Antibody Fv swaps against a clostridial FeoA domain

Target, a FeoA domain from Clostridia: MPLNLADINTPYHIQKICGPEDQRHYLESLGLVENAVICILSSFFGYYVIRIKESKIGISKELAKMIIVSD

Starting antibody Fv: VH: QVQLVQSGAEVKKPGASVKVSCKGSGYTDTKYDLHWVRQAPGQRLEWIGEIDTGSGNTKYNQKFKGRVTLTVDISASTAYMELSSLRSEDTAVYYCARSNEEEPPTAFDIWGQGTLVTVSS VL: DVVMTQSPLSLPVTPGEPASISCRSSQSSPYGLIVIILNWYLQKPGQSPQLLIYGNSNRASGVPDRFSGSGSGTDFTLKISRVEAEDVGVYYCMQFLQDPYTFGQGTKVEIK

Predicted starting complex, target first:
């Protein structure tokens, strides 16, 4: 399911990230890769705060729709 | 009421080390990110690093890597920041900070009272 | 490092008047996919910093609604709709785009 449908404070595994190759390479440099554990920490208007590995970053809701996760 | 209470002021000579404590109380979560921030006289706030109290994992501002160590004693609800090889420019007020449990971990809503560390010959 | 630049650095105000503080990031988000998380703090004289605004525009608990944050991309603004005497102190913005997390230089607000 897309990450924007995921529960807050619940760990999920990244199955794939959609989008152009150059954007995917950038996102991989941040730790957003297949099988990485991702968790939504907070949901705001227009963005999410996520934990990926030891980093906390803000992502747009558009990016969240492109991150496909599973339990 | 959630509180962070820090150890008292310290006076140190160049080359020494200092260890500042930060004792927490009044919150129910046992795993959170604790941040350390300093402010030299007349200067902006400067982030030193963070520790995940549940895992012990740390993340340091590279400016301080090699000189700073963050630790936590879960049983005492106390975190520590140790800064070694002190220089006069390390003279500052040192703060510990964390988010409220209901806020994102990036929102430092709870701050210790600060600990003045003075480095002078 | 991301450099946060505040303007103005000194802001004398008359109580009851509006005030506005800007904060600009030296770096933007590649592809517009990562969002700069921008917080605002007030440090009153002799006190620890206190959180006013988190995540660009959200007021912290207990913060009066005369404080509002806005902005996106690299440009962010804190507004005080009607300044009160207790609002004096130094205001800092802080970014969470990448480590090290960094603060602006501060804006000293004082009664003229």
């Amino acid at each position: 399911m897309p990450l924007n449908l995921a529960d807050i404070n619940t760990p999920y595994h990244i199955q794939k990230i959609c989008g152009p190759e150059d954007q995917r390479h950038y996102l991989e440099s941040l730790g957003l890769v297949e099988n990485a554990v991702i968790c939504i920490l907070s949901s705001f208007f227009g963005y999410y705060v996520i934990r990926i590995k030891e980093s906390k970053i803000g992502i747009s809701k558009e990016l969240a729709k492109m991150i496909i996760v599973s339990d | 009421q959630v509180q962070l209470v820090q150890s008292g002021a310290e006076v140190k000579k160049p080359g020494a080390s200092v260890k500042v404590s930060c004792k927490g109380s009044g919150y129910t979560d046992t795993k959170y990110d604790l941040h350390w921030v300093r402010q030299a006289p007349g200067q902006r706030l400067e982030w030193i690093g963070e520790i995940d109290t549940g895992s012990g994992n740390t993340k340091y501002n590279q400016k301080f890597k090699g000189r700073v160590t963050l630790t936590v004693d879960i049983s005492a609800s106390t975190a520590y920041m140790e800064l070694s090889s002190l220089r006069s420019e390390d003279t500052a007020v040192y703060y510990c900070a964390r988010s409220n449990e209901e806020e994102p971990p990036t929102a430092f809503d709870i701050w210790g009272q600060g600990t003045l560390v003075t480095v002078s010959s | 490092d991301v450099v946060m630049t505040q303007s103005p650095l000194s802001l004398p105000v008359t109580p009851g008047e509006p005030a506005s503080i800007s904060c600009r990031s030296s770096q933007s988000s590649p592809y517009g996919l990562i969002v700069i998380i921008l917080n605002w703090y007030l440090q009153k004289p002799g006190q620890s910093p206190q959180l006013l605004i988190y995540g660009n525009s959200n007021r912290a608990s207990g913060v009066p609604d005369r404080f509002s944050g806005s902005g996106s991309g690299t440009d962010f603004t804190l507004k005080i709709s009607r300044v009160e005497a207790e609002d004096v102190g130094v205001y800092y913005c802080m970014q969470f785009l990448q480590d090290p997390y960094t603060f602006g230089q501060g804006t000293k607000v004082e009664i003229k």

Binder residues carry the prefix H: for the heavy chain or L: for the light chain, and target residues have no prefix. Numbering runs sequentially along each chain and follows no antibody scheme. All structures and binding outcomes here are computed, not measured.

The site spans helices and strands. In the starting model, CDR-L1 covers the helical side: L:P30, L:Y31 and L:I34 gather around Y26, while L:L33 rests against Q23, L27 and L63. The same loop makes backbone hydrogen bonds with G58 and S60 on a strand, and L:V35 and L:I37 lie against Y47. The heavy chain meets the strands, with CDR-H3 on L41, F44 and K56. H:D33 forms salt bridges with R51 and K56, and H:E50 also pairs with K56. Each trial is made from the best design so far, the incumbent, and compared with it.

Trial 1 swaps E to G at position H:103, in CDR-H3. Predicted binding is essentially unchanged. Neither residue keeps a lasting contact with the target, so the acidic side chain appears dispensable here. The starting design remains the incumbent.

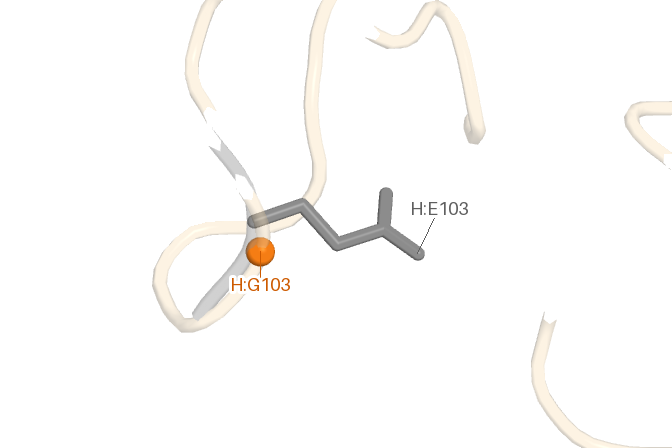
E to G at H:103, old side chain gray and new orange; target residues, blue in close-ups, are too distant to be drawn here. Throughout, dashed lines are the polar contacts of just the one model drawn; the text goes by what most predictions agree on, which may be fewer bonds.

Trial 2 combines P to L at position H:104, I to Y at L:34 and Y to D at L:101. Predicted binding is weaker, and the swaps are dropped. L:Y34 keeps Y26 and L30 and also reaches I57 and L63. However, H:L104 loses the proline's contact with F44, and L:D101 in CDR-L3 no longer grazes K56. Elsewhere H:E101 gains a salt bridge to K56, while H:D33 loses its bridge to R51 and L:Y31 its hydrogen bond to D22. The losses may outweigh the gains, but no single swap can be blamed.

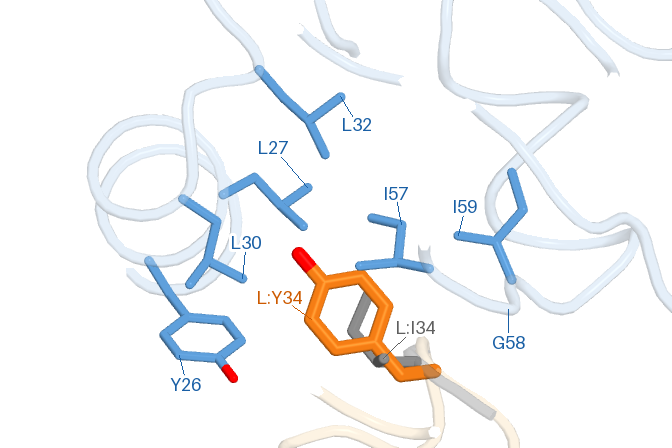
I to Y at L:34, with target residues including Y26, L30 and I57.

Trial 3 changes CDR-H3 with E to P at position H:101, E to V at H:102 and P to N at H:104. The set is predicted to be tolerated, with no gain, and the incumbent stands. The first two positions have no stable hold on the target before or after. H:104 lets go of F44, H:P105 gains a backbone hydrogen bond to K56, and H:T106 shifts from K56 to V49. This part of the loop seems able to trade contacts at little cost.

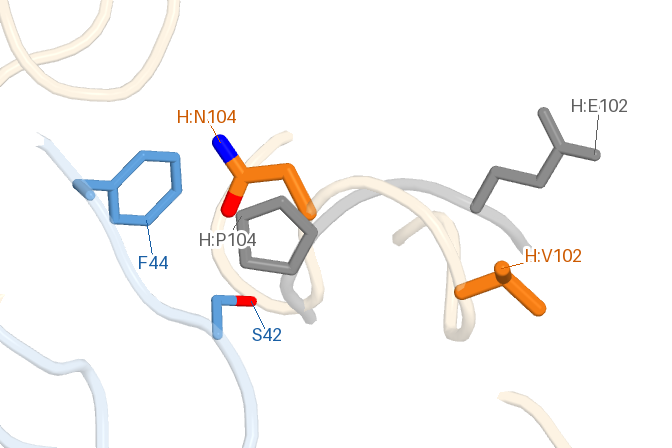
P to N at H:104 and E to V at H:102, with target S42 and F44.

Trial 4 swaps I to L at position L:34, V to L at L:35 and Y to W at L:101. Predicted affinity decreases, so none is kept. L:L34 trades Y26 for I57, L:L35 keeps its backbone bond to G58 but no longer packs against it, and L:W101 only brushes K56, as the tyrosine does. Nearby, L:L33 loses its hydrogen bonds to S60 and L:Y31 its bond to D22. Replacing adjacent beta-branched residues may disturb the extended backbone that CDR-L1 lays along the strand.

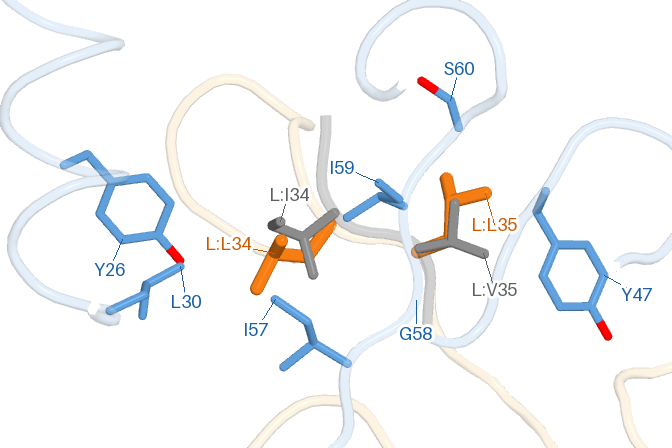
V to L at L:35 and I to L at L:34, with target residues including Y26, Y47, G58 and S60.

Trial 5 brings together D to E at position H:33, E to G at H:103 and P to N at H:104. Predicted binding is stronger, and all three enter the incumbent. H:E33, in CDR-H1, keeps the salt bridges to R51 and K56 with a longer side chain. H:G103 and H:P105 gain backbone hydrogen bonds to S42 and K56 respectively, while H:N104 only skims S42 and F44. H:E50 and H:T106 lose K56, and L:I37 loses V49. The CDR-H3 swaps appear in the neutral trials 1 and 3, which hints that glutamate's extra reach helps, but the three may act together.

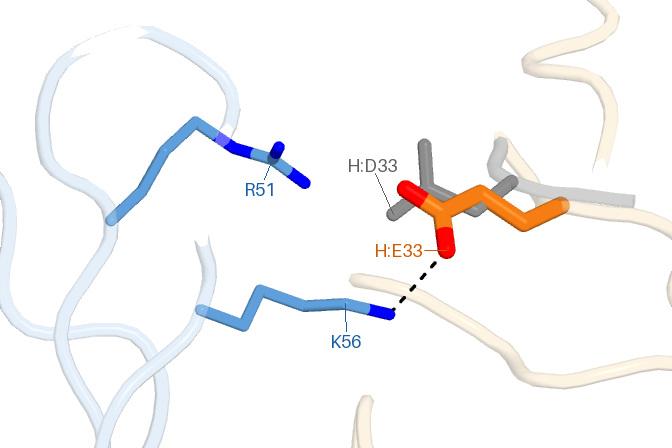
D to E at H:33, with target R51 and K56.

Trial 6 swaps I to D at position L:34. This is predicted to weaken binding greatly, and isoleucine stays. L:I34 lies against Y26 and L30, whereas the variant cannot be placed reliably on the target, so its contacts are unknown. A likely cause is the cost of stripping water from a carboxylate in a hydrophobic patch.

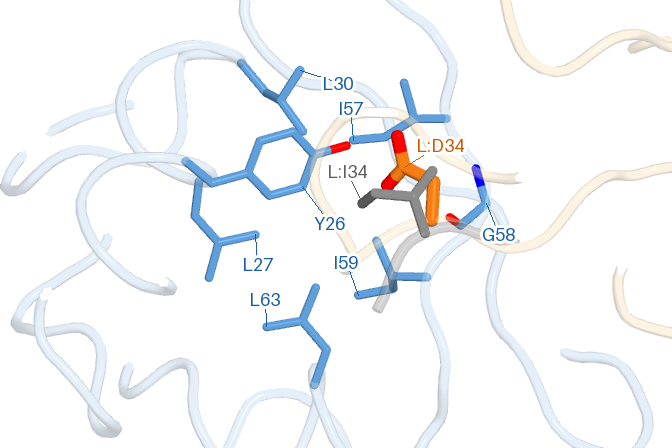
I to D at L:34, laid onto the earlier design's pose, with target residues including Y26, L30 and I57.

Trial 7 swaps S to D at position L:29, in CDR-L1. Predicted affinity increases, making this the incumbent. Serine has no persistent target contact, but aspartate hydrogen-bonds to Y26 and rests against it. In addition, L:L33 reaches M66, L:I37 regains V49, and H:K59 bonds to the backbone of E54. A carboxylate is a good acceptor for a tyrosine hydroxyl, and the new link may help seat the loop.

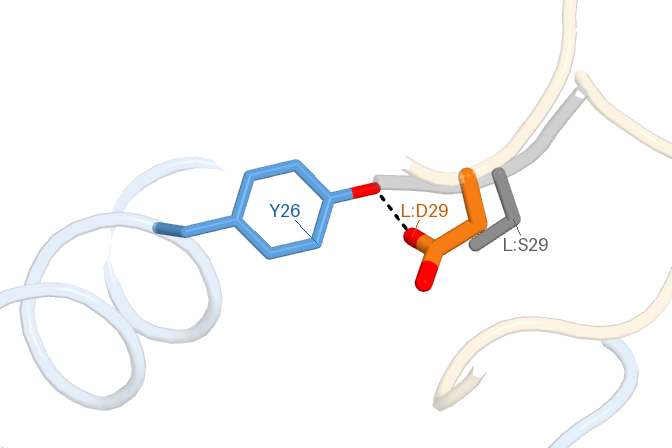
S to D at L:29, with target Y26.

Trial 8 combines D to I at position H:52 and N to S at H:57, both in CDR-H2, with E to V at H:102. The predicted effect is neutral, and the swaps are not kept. H:52 stays off the target, and H:57 grazes E54 either way. H:V102 settles against N9, while H:T106 loses V49. These positions appear peripheral.

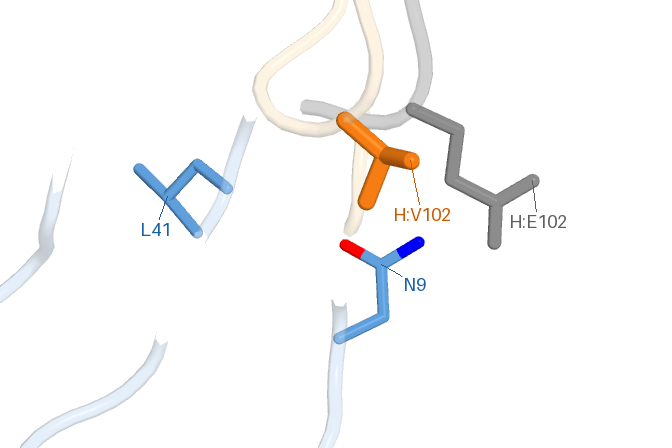
E to V at H:102, with target N9 and L41.

Trial 9 swaps E to R at position H:33, S to I at H:99 and I to W at L:34. The combination is predicted to be severely damaging and is discarded. H:R33 gives up the bridges to R51 and K56 and puts a positive charge beside R51, although it pairs with E54 and H:E101 picks up K56. H:99 remains at the fringe of K56. L:W34 hydrogen-bonds to Y26 and spreads over the hydrophobic patch, but L:L33 loses Q23 and M66. Charge repulsion and crowding in CDR-L1 are both plausible, and this trial cannot separate them.

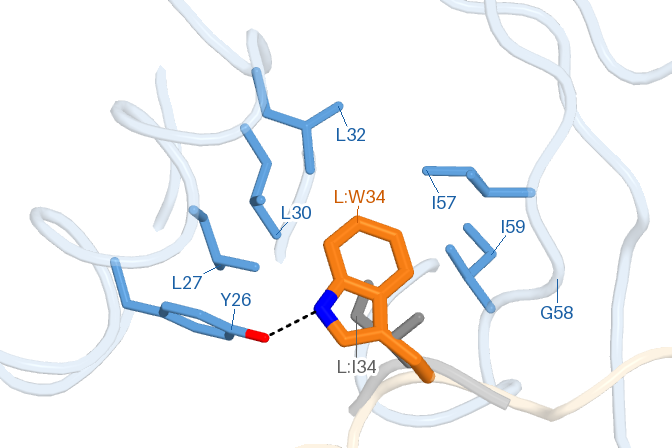
I to W at L:34, with target residues including Y26, L27, L30 and I57.

Trial 10 pairs P to E at position H:105 with G to M at L:55, in CDR-L2. The predicted effect is negative, so the incumbent holds. H:P105 sits on L41, S42 and V49 and has a backbone bond to K56, whereas glutamate merely brushes K56. L:M55 loses glycine's backbone bond to Y47 and meets F44, which the framework residue L:Y54 no longer contacts. Either swap could spoil a close fit that depends on a compact residue.

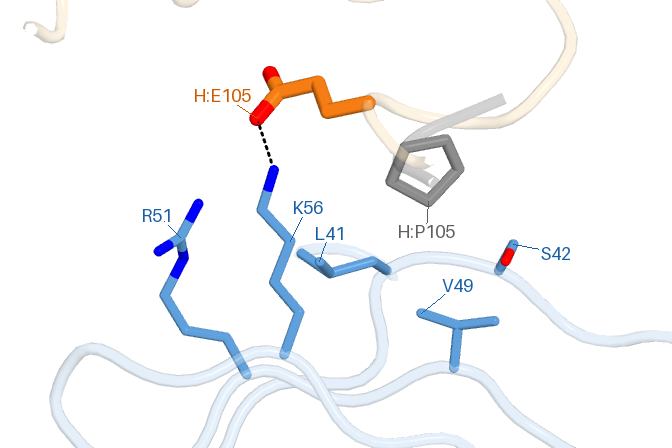
P to E at H:105, with target L41, S42, V49, R51 and K56.

Trial 11 pairs D to K at position L:29 with I to V at L:34. Together they are predicted to strengthen binding, and both join the incumbent. L:K29 loses the hydrogen bond to Y26 and only skims that residue. The smaller L:V34 lightly touches Y26, L30 and the strand from I57 to I59, and L:L33 gains contact with E62. With both swapped residues making looser contact, the interface does not readily explain the gain.

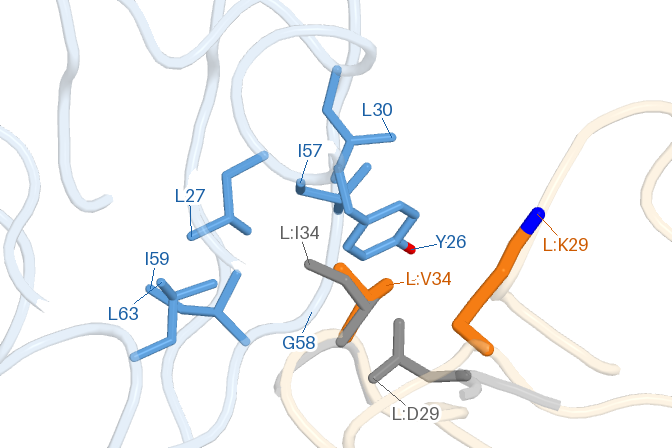
I to V at L:34 and D to K at L:29, with target residues including Y26, L30 and I57.

Trial 12 swaps K to D at position L:29 and D to G at L:99, in CDR-L3. Predicted binding is weaker, and neither is kept. L:D29 recovers its hydrogen bond and packing with Y26, and H:K59 gains a bond to S55. L:99 has no lasting target contact in either form. The contacts again leave the outcome unexplained, and restoring a hydrogen bond evidently does not guarantee a better prediction.

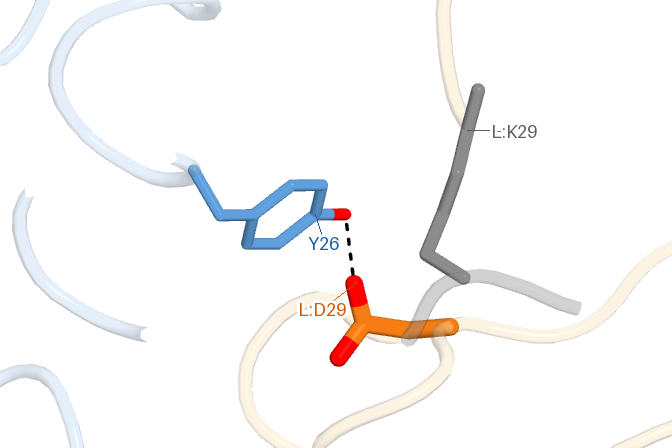
K to D at L:29, with target Y26.

Trial 13 combines D to F at position H:29, D to I at H:52 and K to D at L:29. Predicted affinity decreases sharply, leaving the incumbent in place. H:29, in CDR-H1, stays off the target, H:I52 grazes R51, and L:D29 again bonds to Y26. H:E50 and H:P105 gain contacts with K56 and H:N104 with F44, while H:P105 loses S42 and H:T106 loses V49. This reshuffling does not clearly account for so large a drop. The L:29 swap is shared with trial 12, but the heavy-chain swaps may contribute too.

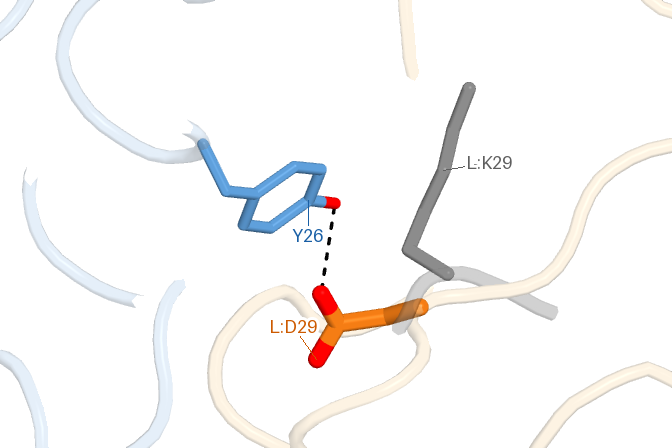
K to D at L:29, shown beside target Y26.

Trial 14 swaps E to V at position H:102 and D to G at L:99. Predicted binding stays about level, and the incumbent is unchanged. H:V102 comes just within reach of N9, L:99 remains unengaged, and L:L33 loses E62. Since L:G99 is tolerated here, the return to aspartate at L:29 becomes the likelier cause of the loss in trial 12.

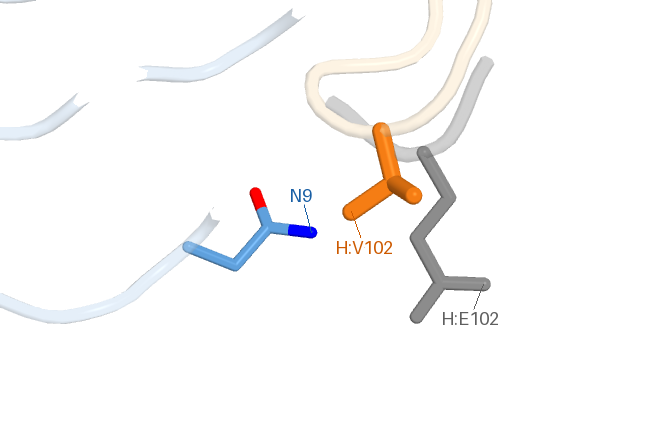
E to V at H:102, with target N9.

Trial 15 pairs N to S at position H:57 with E to V at H:102. The pair is predicted to be tolerated without benefit and is not carried forward. Serine grazes E54 as asparagine does, and valine adds only a faint touch on N9. As in trial 8, these edge contacts seem to matter little.

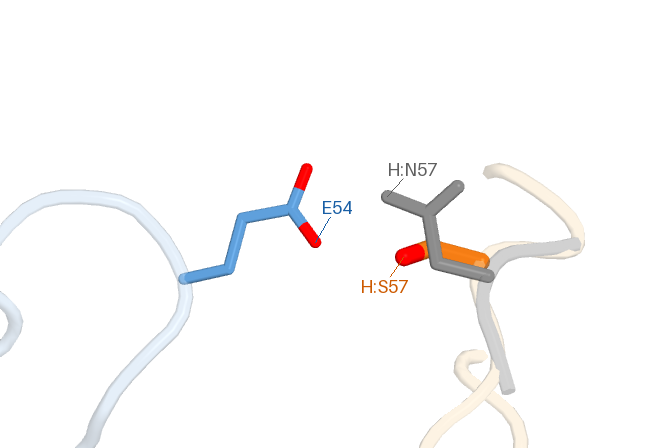
N to S at H:57, with target E54.

Trial 16 swaps N to G at position H:100, in CDR-H3. Predicted affinity is about the same, so asparagine stays. Neither residue holds a contact with the target. H:N104 moves against F44, with no evident benefit.

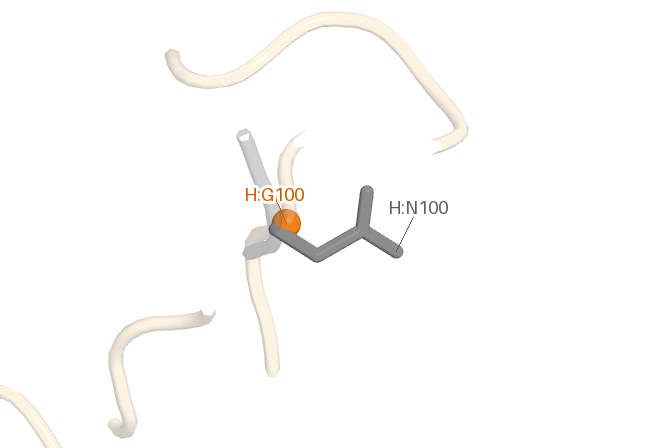
N to G at H:100, with no target residue near enough to draw.

Trial 17 combines N to S at position H:57, E to V at H:102 and L to F at L:97, in CDR-L3. Predicted binding is much weaker, and the set is dropped. Neither heavy-chain position engages the target in this variant. Unlike leucine, L:F97 just reaches K56 and I57, and L:L33 loses E62 and M66. Trial 15 has the same heavy-chain pair with a neutral outcome, so the phenylalanine accounts for the difference in this background. Its bulk may push the neighbouring CDR-L1 out of position.

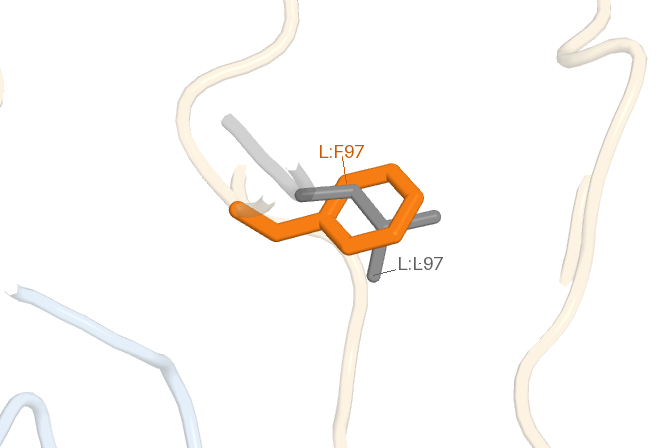
L to F at L:97, with no target residue close enough to be drawn.

The best design overall is the incumbent from trial 11, with far stronger predicted binding than the start. It carries D to E at H:33, E to G at H:103, P to N at H:104, S to K at L:29 and I to V at L:34, and its interface is modelled with confidence.

Final design: VH: QVQLVQSGAEVKKPGASVKVSCKGSGYTDTKYELHWVRQAPGQRLEWIGEIDTGSGNTKYNQKFKGRVTLTVDISASTAYMELSSLRSEDTAVYYCARSNEEGNPTAFDIWGQGTLVTVSS VL: DVVMTQSPLSLPVTPGEPASISCRSSQSKPYGLVVIILNWYLQKPGQSPQLLIYGNSNRASGVPDRFSGSGSGTDFTLKISRVEAEDVGVYYCMQFLQDPYTFGQGTKVEIK

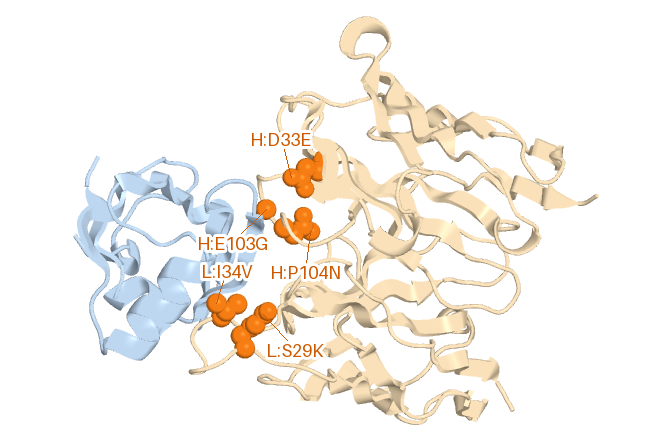
The whole final complex, target pale blue and binder pale orange, with side chains that differ from the start as orange spheres.

Against this target, the predictions favor a CDR-L1 that combines hydrophobic packing with backbone hydrogen bonds. L:P30 and L:Y31 cover Y26, and the tyrosine also bonds to D22. L:L33 fits among L27, L63 and M66, and the backbones of L:L33 and L:V35 pair with S60 and G58. Position L:34 does best with a modest beta-branched hydrophobe, valine or isoleucine. At L:29, aspartate improves on serine, and lysine appears better still alongside L:V34, for reasons the contacts do not show.

On the strands, the predictions favor an acid at H:33 facing R51 and K56, joined in the final model by H:E101 at R51. Compact residues supply backbone bonds: H:G103 to S42, L:G55 to Y47, and H:P105 to K56 while its ring lies over L41 and V49. L:I37, L:Y54 and L:F96 add packing against Y47, F44 and K56 respectively. The swaps tried at H:57, H:100 and H:102 offer no predicted gain.

The clearest things to avoid are aspartate at L:34 and phenylalanine at L:97. On the less direct evidence of combined swaps, the predictions also disfavor arginine at H:33, large aromatics at L:34, leucines at both L:34 and L:35, and glutamate at H:105 together with methionine at L:55. Added contact is a poor guide when it comes at the expense of the CDR-L1 backbone pairing or the charge match at R51 and K56.